Target, an HWE histidine kinase domain-containing protein from an unclassified Bradyrhizobium: MVSAKELRLHIENAKLRELLAQAGMDAAEQKVMEGLQRLLLEELHHRIKNVLATVTAIASQSLRNADSVEHGRAAIEHRLLALGRVHDLLLKTYWTSATLESIVRTAIDPFRQRRAVHC

Starting design, a 73-residue minibinder: SEAEEIIERAEEVKEEIEEDFEEVIDKFSEFIDEEHNEENVEQLRELKEAAEETRENAVEILDIIIEENKESL

Structure prediction before any mutation:
């Protein structure tokens, strides 16, 4: 009972709805992925900071106790610098235009970083 | 002894780092597999490589500390 014209319009309407749903789905997925990427970056930063703090503490204790550190000391210092460069790189490298504002707000705000009043 | 305490602590921390970073690296690998945008894939790969490099450098530091303190025993 549906005319050929009505059937063609129905098919075109279904195609348009499918394209709009897919475009909306893609945009929502991108927002979710950007949020998950930021959470992963923050988690990685916390883990790297913990590694730096813990390894530095153990290295300092060991270096105070050993006279024969000349060879080990240079290797330890080199790798501590590499850990520091990775940390600095993570602060700088995540600047897609969508996420750059979030990273900049976290990095530049001096009252959100460690303060003397924190325990 | 203090050297023995340092060795025990360093070995403990080394195992924790290997487990923690294996978990993080696996999460990045899963995210890379699900991601369709090539620019996002490259960023995730860079983060994964940073995690791998951190694990490798931290483990090596701890291995040097363990070896040095074992020699003092």
């Amino acid at each position: 009972m549906v005319s050929a014209k009505e059937l063609r319009l129905h098919i075109e309407n279904a195609k348009l709805r499918e394209l709009l749903a897919q475009a909306g789905m893609d945009a929502a997925e991108q927002k979710v992925m950007e949020g998950l990427q930021r959470l992963l970056l923050e988690e990685l930063h916390h883990r790297i900071k913990n590694v730096l703090a813990t390894v530095t503490a153990i290295a300092s204790q060991s270096l105070r106790n050993a006279d024969s550190v000349e060879h080990g000391r240079a290797a330890i210092e080199h790798r501590l610098l590499a850990l520091g460069r990775v940390h600095d790189l993570l602060l700088k490298t995540y600047w897609t235009s969508a996420t750059l504002e979030s990273i900049v707000r976290t990095a530049i705000d001096p009252f959100r970083q460690r303060r003397a009043v924190h325990c | 002894s203090e050297a023995e305490e340092i060795i025990e602590r360093a070995e403990e921390v080394k195992e924790e780092i290997e487990e923690d970073f294996e978990e993080v690296i696996d999460k990045f690998s899963e995210f890379i597999d699900e991601e369709h945008n090539e620019e996002n894939v490259e960023q995730l790969r860079e983060l994964k490589e940073a995690a791998e490099e951190t694990r490798e450098n931290a483990v090596e530091i701890l291995d040097i500390i363990i070896e040095e303190n074992k020699e003092s025993l």

The site is a helical surface of the target, running from Met33 and Leu40 past Val51 and Ile58 to Ile76 and Leu83. It is largely hydrophobic, with charges at Glu43, Arg47 and Arg79, and the binder lays two helices along it. Every structure here is computed, and every statement about binding is inferred from those models without measurement. Each step mutates the template, meaning the best design so far. Residues belong to the binder unless assigned to the target.

The first step changes Ile17 to Leu, Asp20 to Asn and Leu62 to Glu. Predicted affinity falls, and the template stands. Ile17 rests on target Val51, Asp20 grazes target Arg47, and Leu62 covers target Val55 and Ile58, but the variant has no reliable pose. A carboxylate on that nonpolar patch is a plausible cause, though not an isolated one.

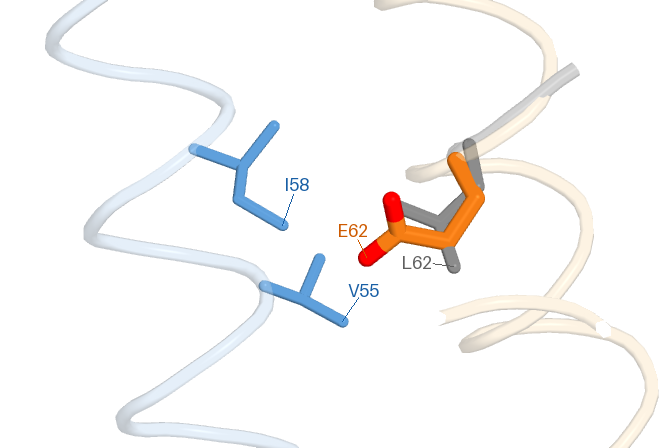
Leu62 to Glu beside target Val55 and Ile58, with the old side chain gray, the new one orange and target residues blue. Here and below, any dashes link polar atoms that lie close in one sampled model; a bond that most other predictions lack is treated as absent in the text.

Leu62 to Trp, made alone, is predicted to be damaging. The model no longer places the binder with confidence. Tryptophan is hydrophobic too, so the space against target Val55 and Ile58 probably limits size or shape.

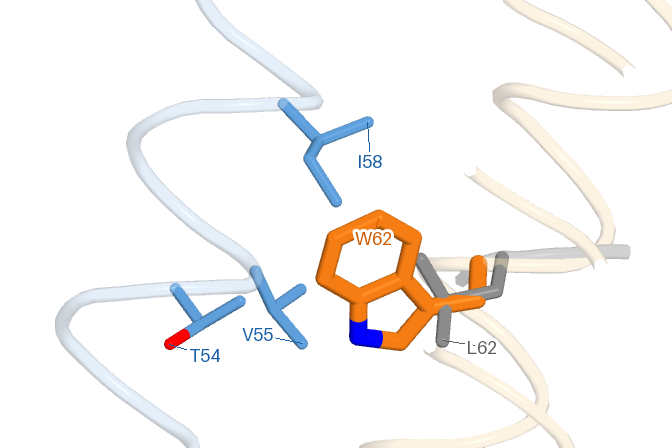
Leu62 to Trp with target Thr54, Val55 and Ile58.

Glu53 to Val, in helix 2, is predicted to be tolerated, without displacing the template. Glutamate lies against target Val86, which the shorter valine hardly reaches. That contact appears to contribute little.

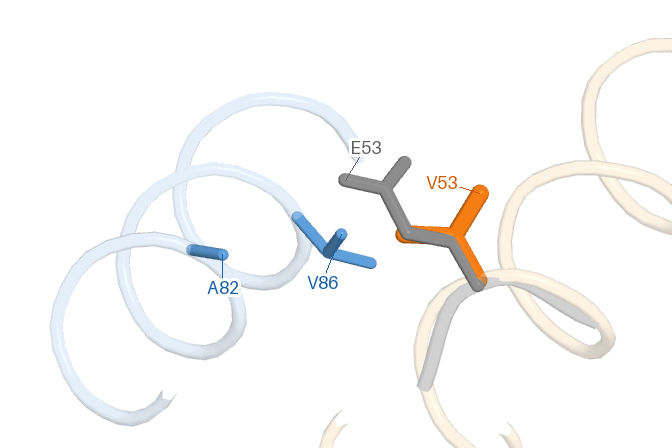
Glu53 to Val near target Ala82 and Val86.

For Phe21 to Ile, in helix 1, the predicted effect is negative. The ring spans target Arg47, Ile48 and Val51, and without it the pose becomes uncertain. A smaller, branched side chain presumably cannot cover the same surface.

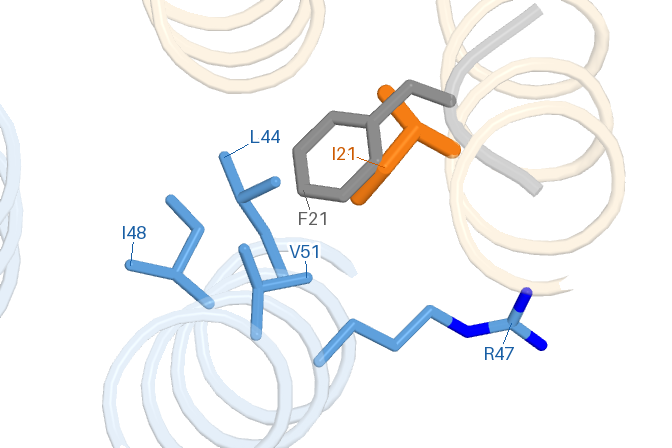
Phe21 to Ile among target Leu44, Arg47, Ile48 and Val51.

With Ala51 to Asp, Glu60 to Ser and Ile64 to Leu, predicted affinity falls. The original residues respectively skim target Leu44, lean on target Arg79 and contact target Ile76. No dependable complex emerges. Placing a charge beside a leucine may be costly, but the three effects cannot be separated.

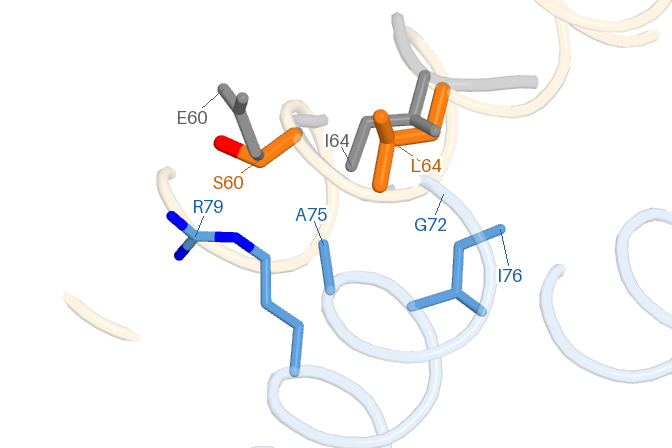
Ile64 to Leu and Glu60 to Ser with target Gly72, Ala75, Ile76 and Arg79.

Combining Phe28 to Leu, Gln43 to Leu and Asn57 to Asp is predicted to be damaging. In the template, Phe28 covers target Leu40 and Leu44, Gln43 meets target Tyr94, and Asn57 hydrogen-bonds to target Arg79. Aspartate could in principle pair with that arginine, yet the variant's placement is unresolved. The loss of the ring may contribute.

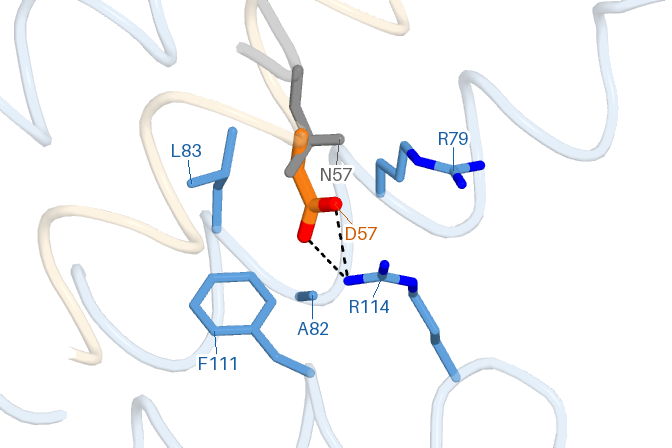
Asn57 to Asp with target Arg79, Ala82, Leu83, Phe111 and Arg114.

When Ile64 is changed to Phe on its own, predicted affinity falls. Isoleucine fits against target Ile76, whereas phenylalanine yields no trustworthy pose. Leucine also appeared here in an unfavorable variant, so the shape of isoleucine may matter.

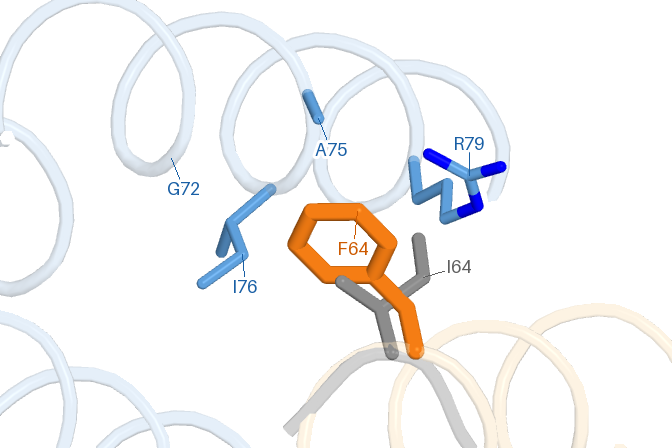
Ile64 to Phe beside target Gly72, Ala75, Ile76 and Arg79.

Leu47 to Gln raises predicted affinity sharply, and this variant becomes the template. The helix 2 side chain moves from target Leu44 to target Leu41. Meanwhile Val24 picks up target Leu44, and Glu35 gains a hydrogen bond to target Gln37. The benefit may come from this repacking more than from polarity itself.

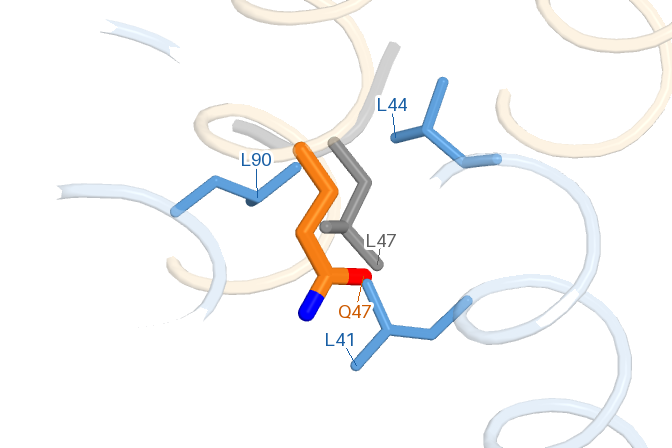
Leu47 to Gln with target Leu41, Leu44 and Leu90.

For Phe31 to Tyr, Ile61 to Ser and Asn69 to Ile together, the predicted effect is strongly negative. Phe31 lies across target Met33, Leu36, Gln37 and Leu40, Ile61 sits among target Val55, Ile76, Arg79 and Leu80, and Asn69 hydrogen-bonds to target Ser62. The variant cannot be placed reliably. Serine would leave much of the hydrophobic cluster uncovered, although any of the three may be responsible.

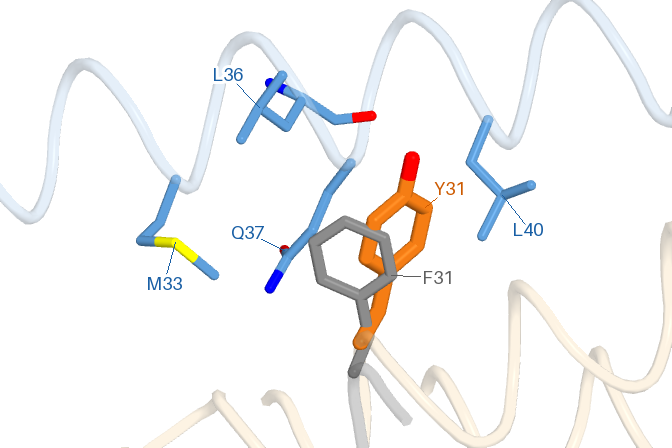
Phe31 to Tyr with target Met33, Leu36, Gln37 and Leu40.

Glu68 to Lys, near the end of helix 2, is predicted to be severely damaging. Glutamate rests on target Val69, and the charge reversal leaves the binding mode undefined. That contact alone does not explain so large an effect.

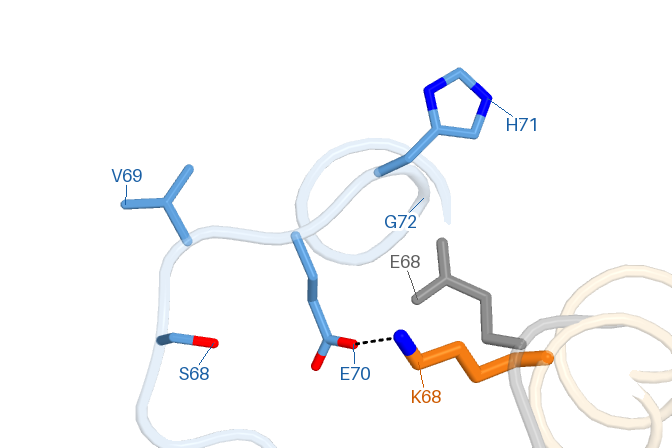
Glu68 to Lys beside target Ser68, Val69, Glu70, His71 and Gly72.

Glu12 to Ala leaves predicted affinity essentially unchanged and is not retained. Neither side chain holds a lasting contact with the target. A new hydrogen bond from Arg9 to target Gln61 brings no evident benefit.

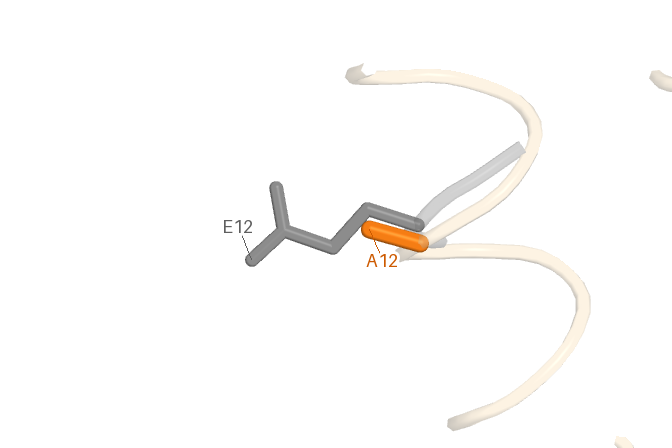
Glu12 to Ala, with no target residue close enough to draw.

The next step makes Phe28 to Tyr, Glu35 to Asn and Glu60 to Gly. The predicted effect is positive, and all three enter the template. Tyrosine keeps the packing on target Leu40 and Leu44, Asn35 gives up the bond to target Gln37, and Gly60 scarcely meets target Arg79. Elsewhere, Asn40 reaches target Gln37 and Ile64 extends onto target Gly72 and Ala75. Closer seating may explain the gain, which cannot be assigned to one mutation.

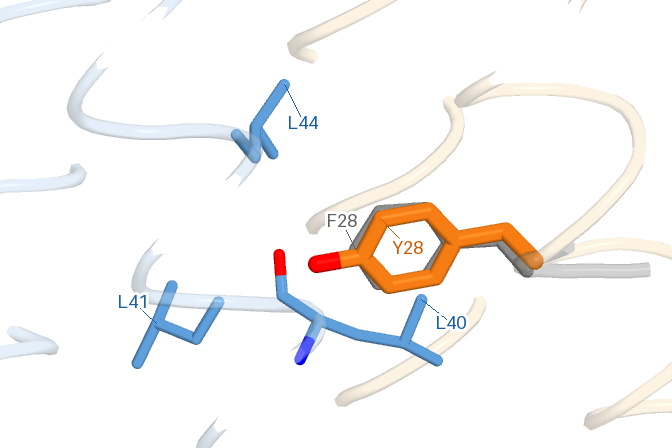
Phe28 to Tyr with target Leu40, Leu41 and Leu44.

With Val24 to Ile, Gln47 to Phe and Asn69 to Glu, predicted affinity rises, and the set is carried forward. Ile24 keeps valine's partners, target Glu43, Leu44 and Arg47, while Phe47 reaches beyond target Leu41 to Leu90 and Thr93. Glu69 retains the hydrogen bond to target Ser62, adds one to target Ser68 and touches target Val69. Glu68 also gains a bond to the backbone of target His71. Together these seem to outweigh the loss of Asp20's salt bridge to target Arg47.

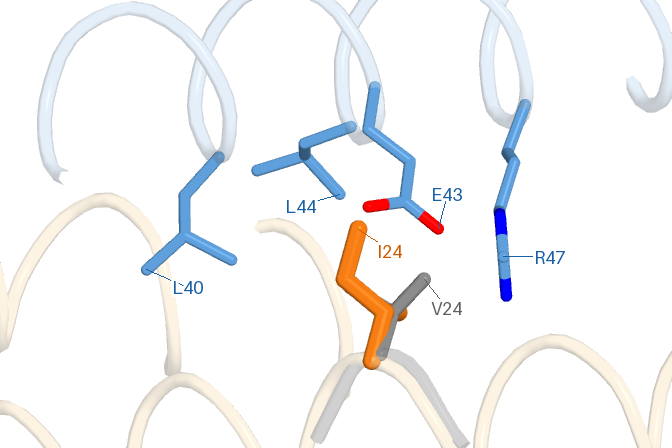
Val24 to Ile among target Leu40, Glu43, Leu44 and Arg47.

Ile17 to Thr, Asn57 to Leu and Glu68 to Met are jointly predicted to be damaging. Thr17 still meets target Val51, and Leu57 trades its bond to target Arg79 for contact with target Ala82. Methionine cannot reproduce glutamate's hydrogen bonds to the backbone of target His71 and Gly72, and Glu69 loses its bond to target Ser68. This weakened polar network is a likely contributor.

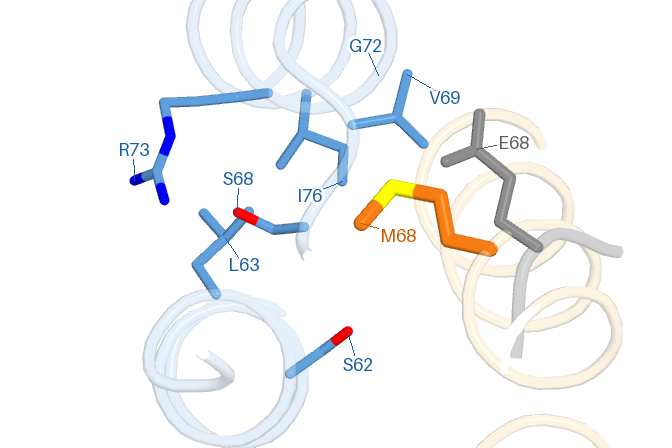
Glu68 to Met with nearby target residues, including Ser68, Val69 and Gly72.

After Ala51 to Leu, predicted affinity falls steeply. Leucine packs on target Leu44, which alanine only brushes, but Asp20 and Glu23 lose their bonds to target Arg47 and Ile24 leaves target Glu43. The extra bulk probably pushes helix 1 out of position. Together with the earlier aspartate variant, this suggests a need for a small residue.

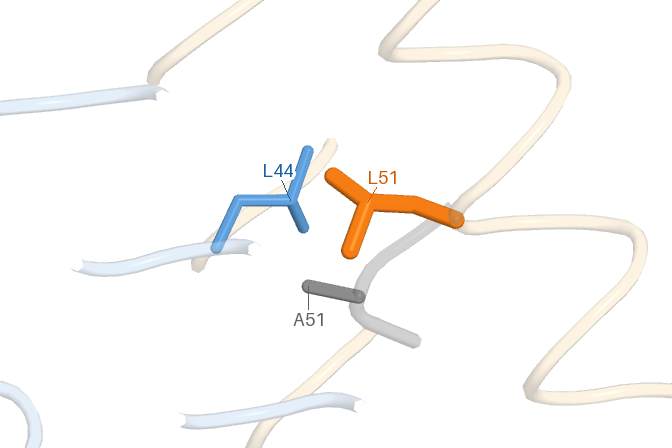
Ala51 to Leu beside target Leu44.

Phe31 to Leu, Phe47 to His and Asn57 to Leu are predicted to be tolerated as a group, and the template is unchanged. Leu31 keeps only target Leu36 and Gln37, His47 retains all of phenylalanine's partners, and Leu57 again lacks the bond to target Arg79. Tyr28 loses a hydrogen bond to the backbone of target Leu40. New contacts, including Ile24 on target Leu40 and a bond from Gln43 to target Gln37, may compensate.

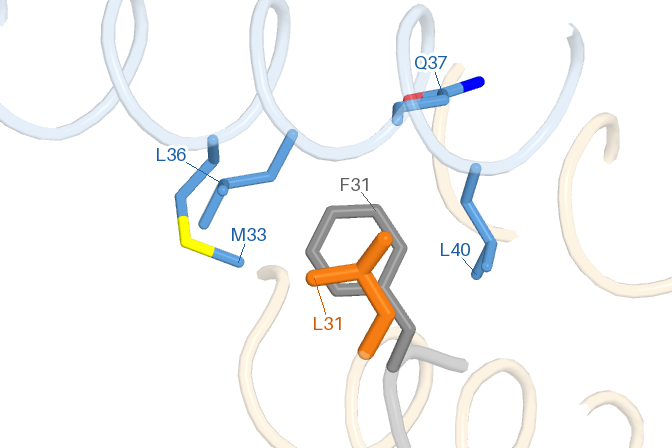
Phe31 to Leu with target Met33, Leu36, Gln37 and Leu40.

For Tyr28 to Phe, Glu68 to Ile and Glu69 to Asn, the predicted effect is negative. The ring at 28 still packs, but lacks the hydroxyl that in this template bonds to the backbone of target Leu40 and Leu41. Ile68 loses the bonds to target His71 and Gly72, and Asn69 keeps only target Ser62. Hydrogen bonds thus disappear at both ends of the interface, which probably explains the decline.

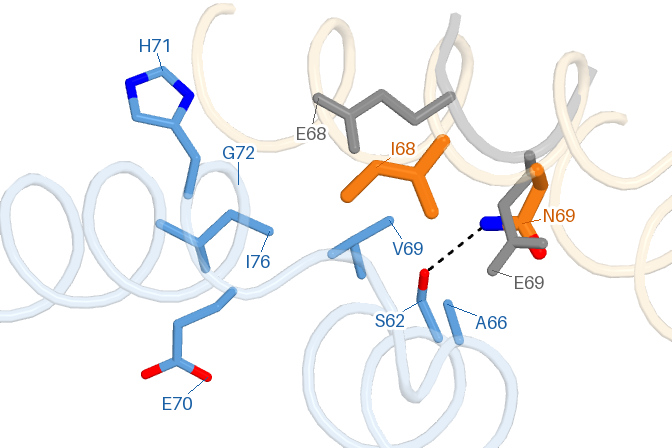
Glu68 to Ile and Glu69 to Asn near target Ser62, Val69, His71 and Gly72.

Leu44 to Met, Ala58 to Glu and Glu69 to Lys together lower predicted affinity substantially. In the template, Leu44 contacts target Gln37, Ala58 sits just off target Val51, Val55 and Leu83, and Glu69 bonds to the two target serines. No convincing pose remains. Either a buried charge at 58 or the charge reversal at 69 could account for this.

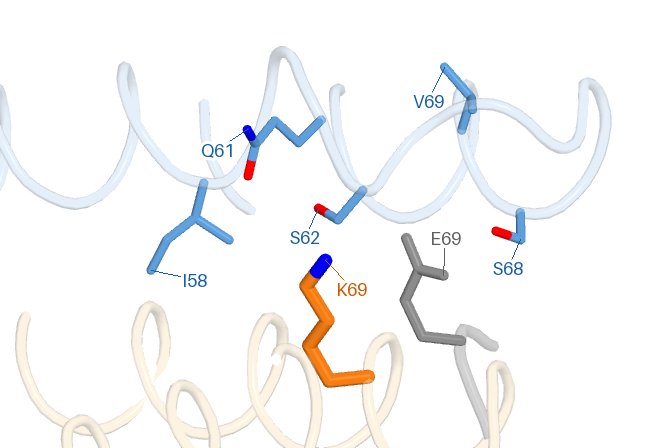
Glu69 to Lys with target Ile58, Gln61, Ser62, Ser68 and Val69.

Tyr28 to Leu, Glu56 to Phe and Glu69 to Gln are predicted to be damaging in combination. Leu28 loses both backbone bonds and the packing on target Leu44, while position 56 remains only marginally in touch with target Arg79. Gln69 makes neither serine bond, and Glu68 loses its bond to target His71. The changes at 28 and 69 seem the likelier causes.

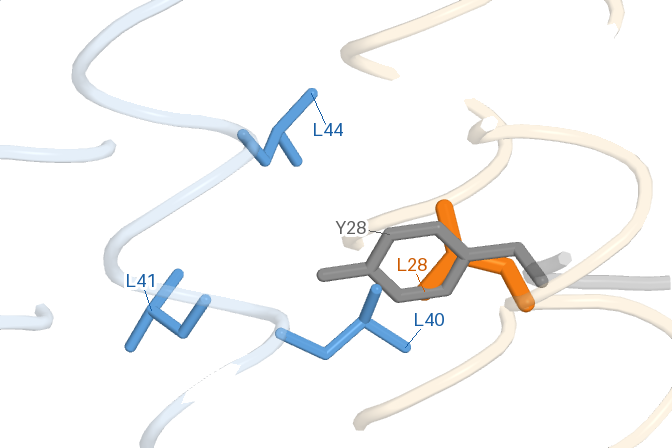
Tyr28 to Leu with target Leu40, Leu41 and Leu44.

The best design overall carries Ile24, Tyr28, Asn35, Phe47, Gly60 and Glu69. Its interface is modelled with confidence, and its predicted affinity is far above that of the starting design.

Final design: SEAEEIIERAEEVKEEIEEDFEEIIDKYSEFIDENHNEENVEQLREFKEAAEETRENAVGILDIIIEEEKESL

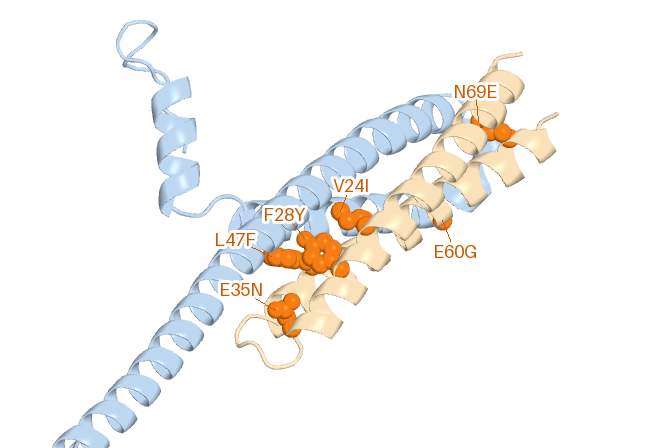
The final complex, with the target pale blue, the binder pale orange and side chains that differ from the start as orange spheres.

The predictions favor a well-fitted hydrophobic strip with hydrogen bonds at each end. In the middle, they favor Phe21 over target Ile48 and Val51, and aliphatic residues at 61, 62 and 64 against target Val55, Ile58 and Ile76. At one end, tyrosine suits position 28, where it can both pack and bond to the target backbone. Position 47 does well when it reaches target Leu41, as glutamine, phenylalanine and histidine all do. At the other end, glutamates at 68 and 69 are preferred for bonding to the target between Ser62 and Gly72. The evidence for 28, 61 and 69 comes only from combined mutations.

Positions 12 and 53 appear permissive, and leucine can be accommodated at 31 and 57 in at least one combination. The models argue against large aromatics at 62 or 64, a smaller side chain at 21, added bulk at 51 and lysine at 68. Less certainly, they also disfavor lysine at 69 and acidic residues at 51, 58 or 62, which face the target's nonpolar surface.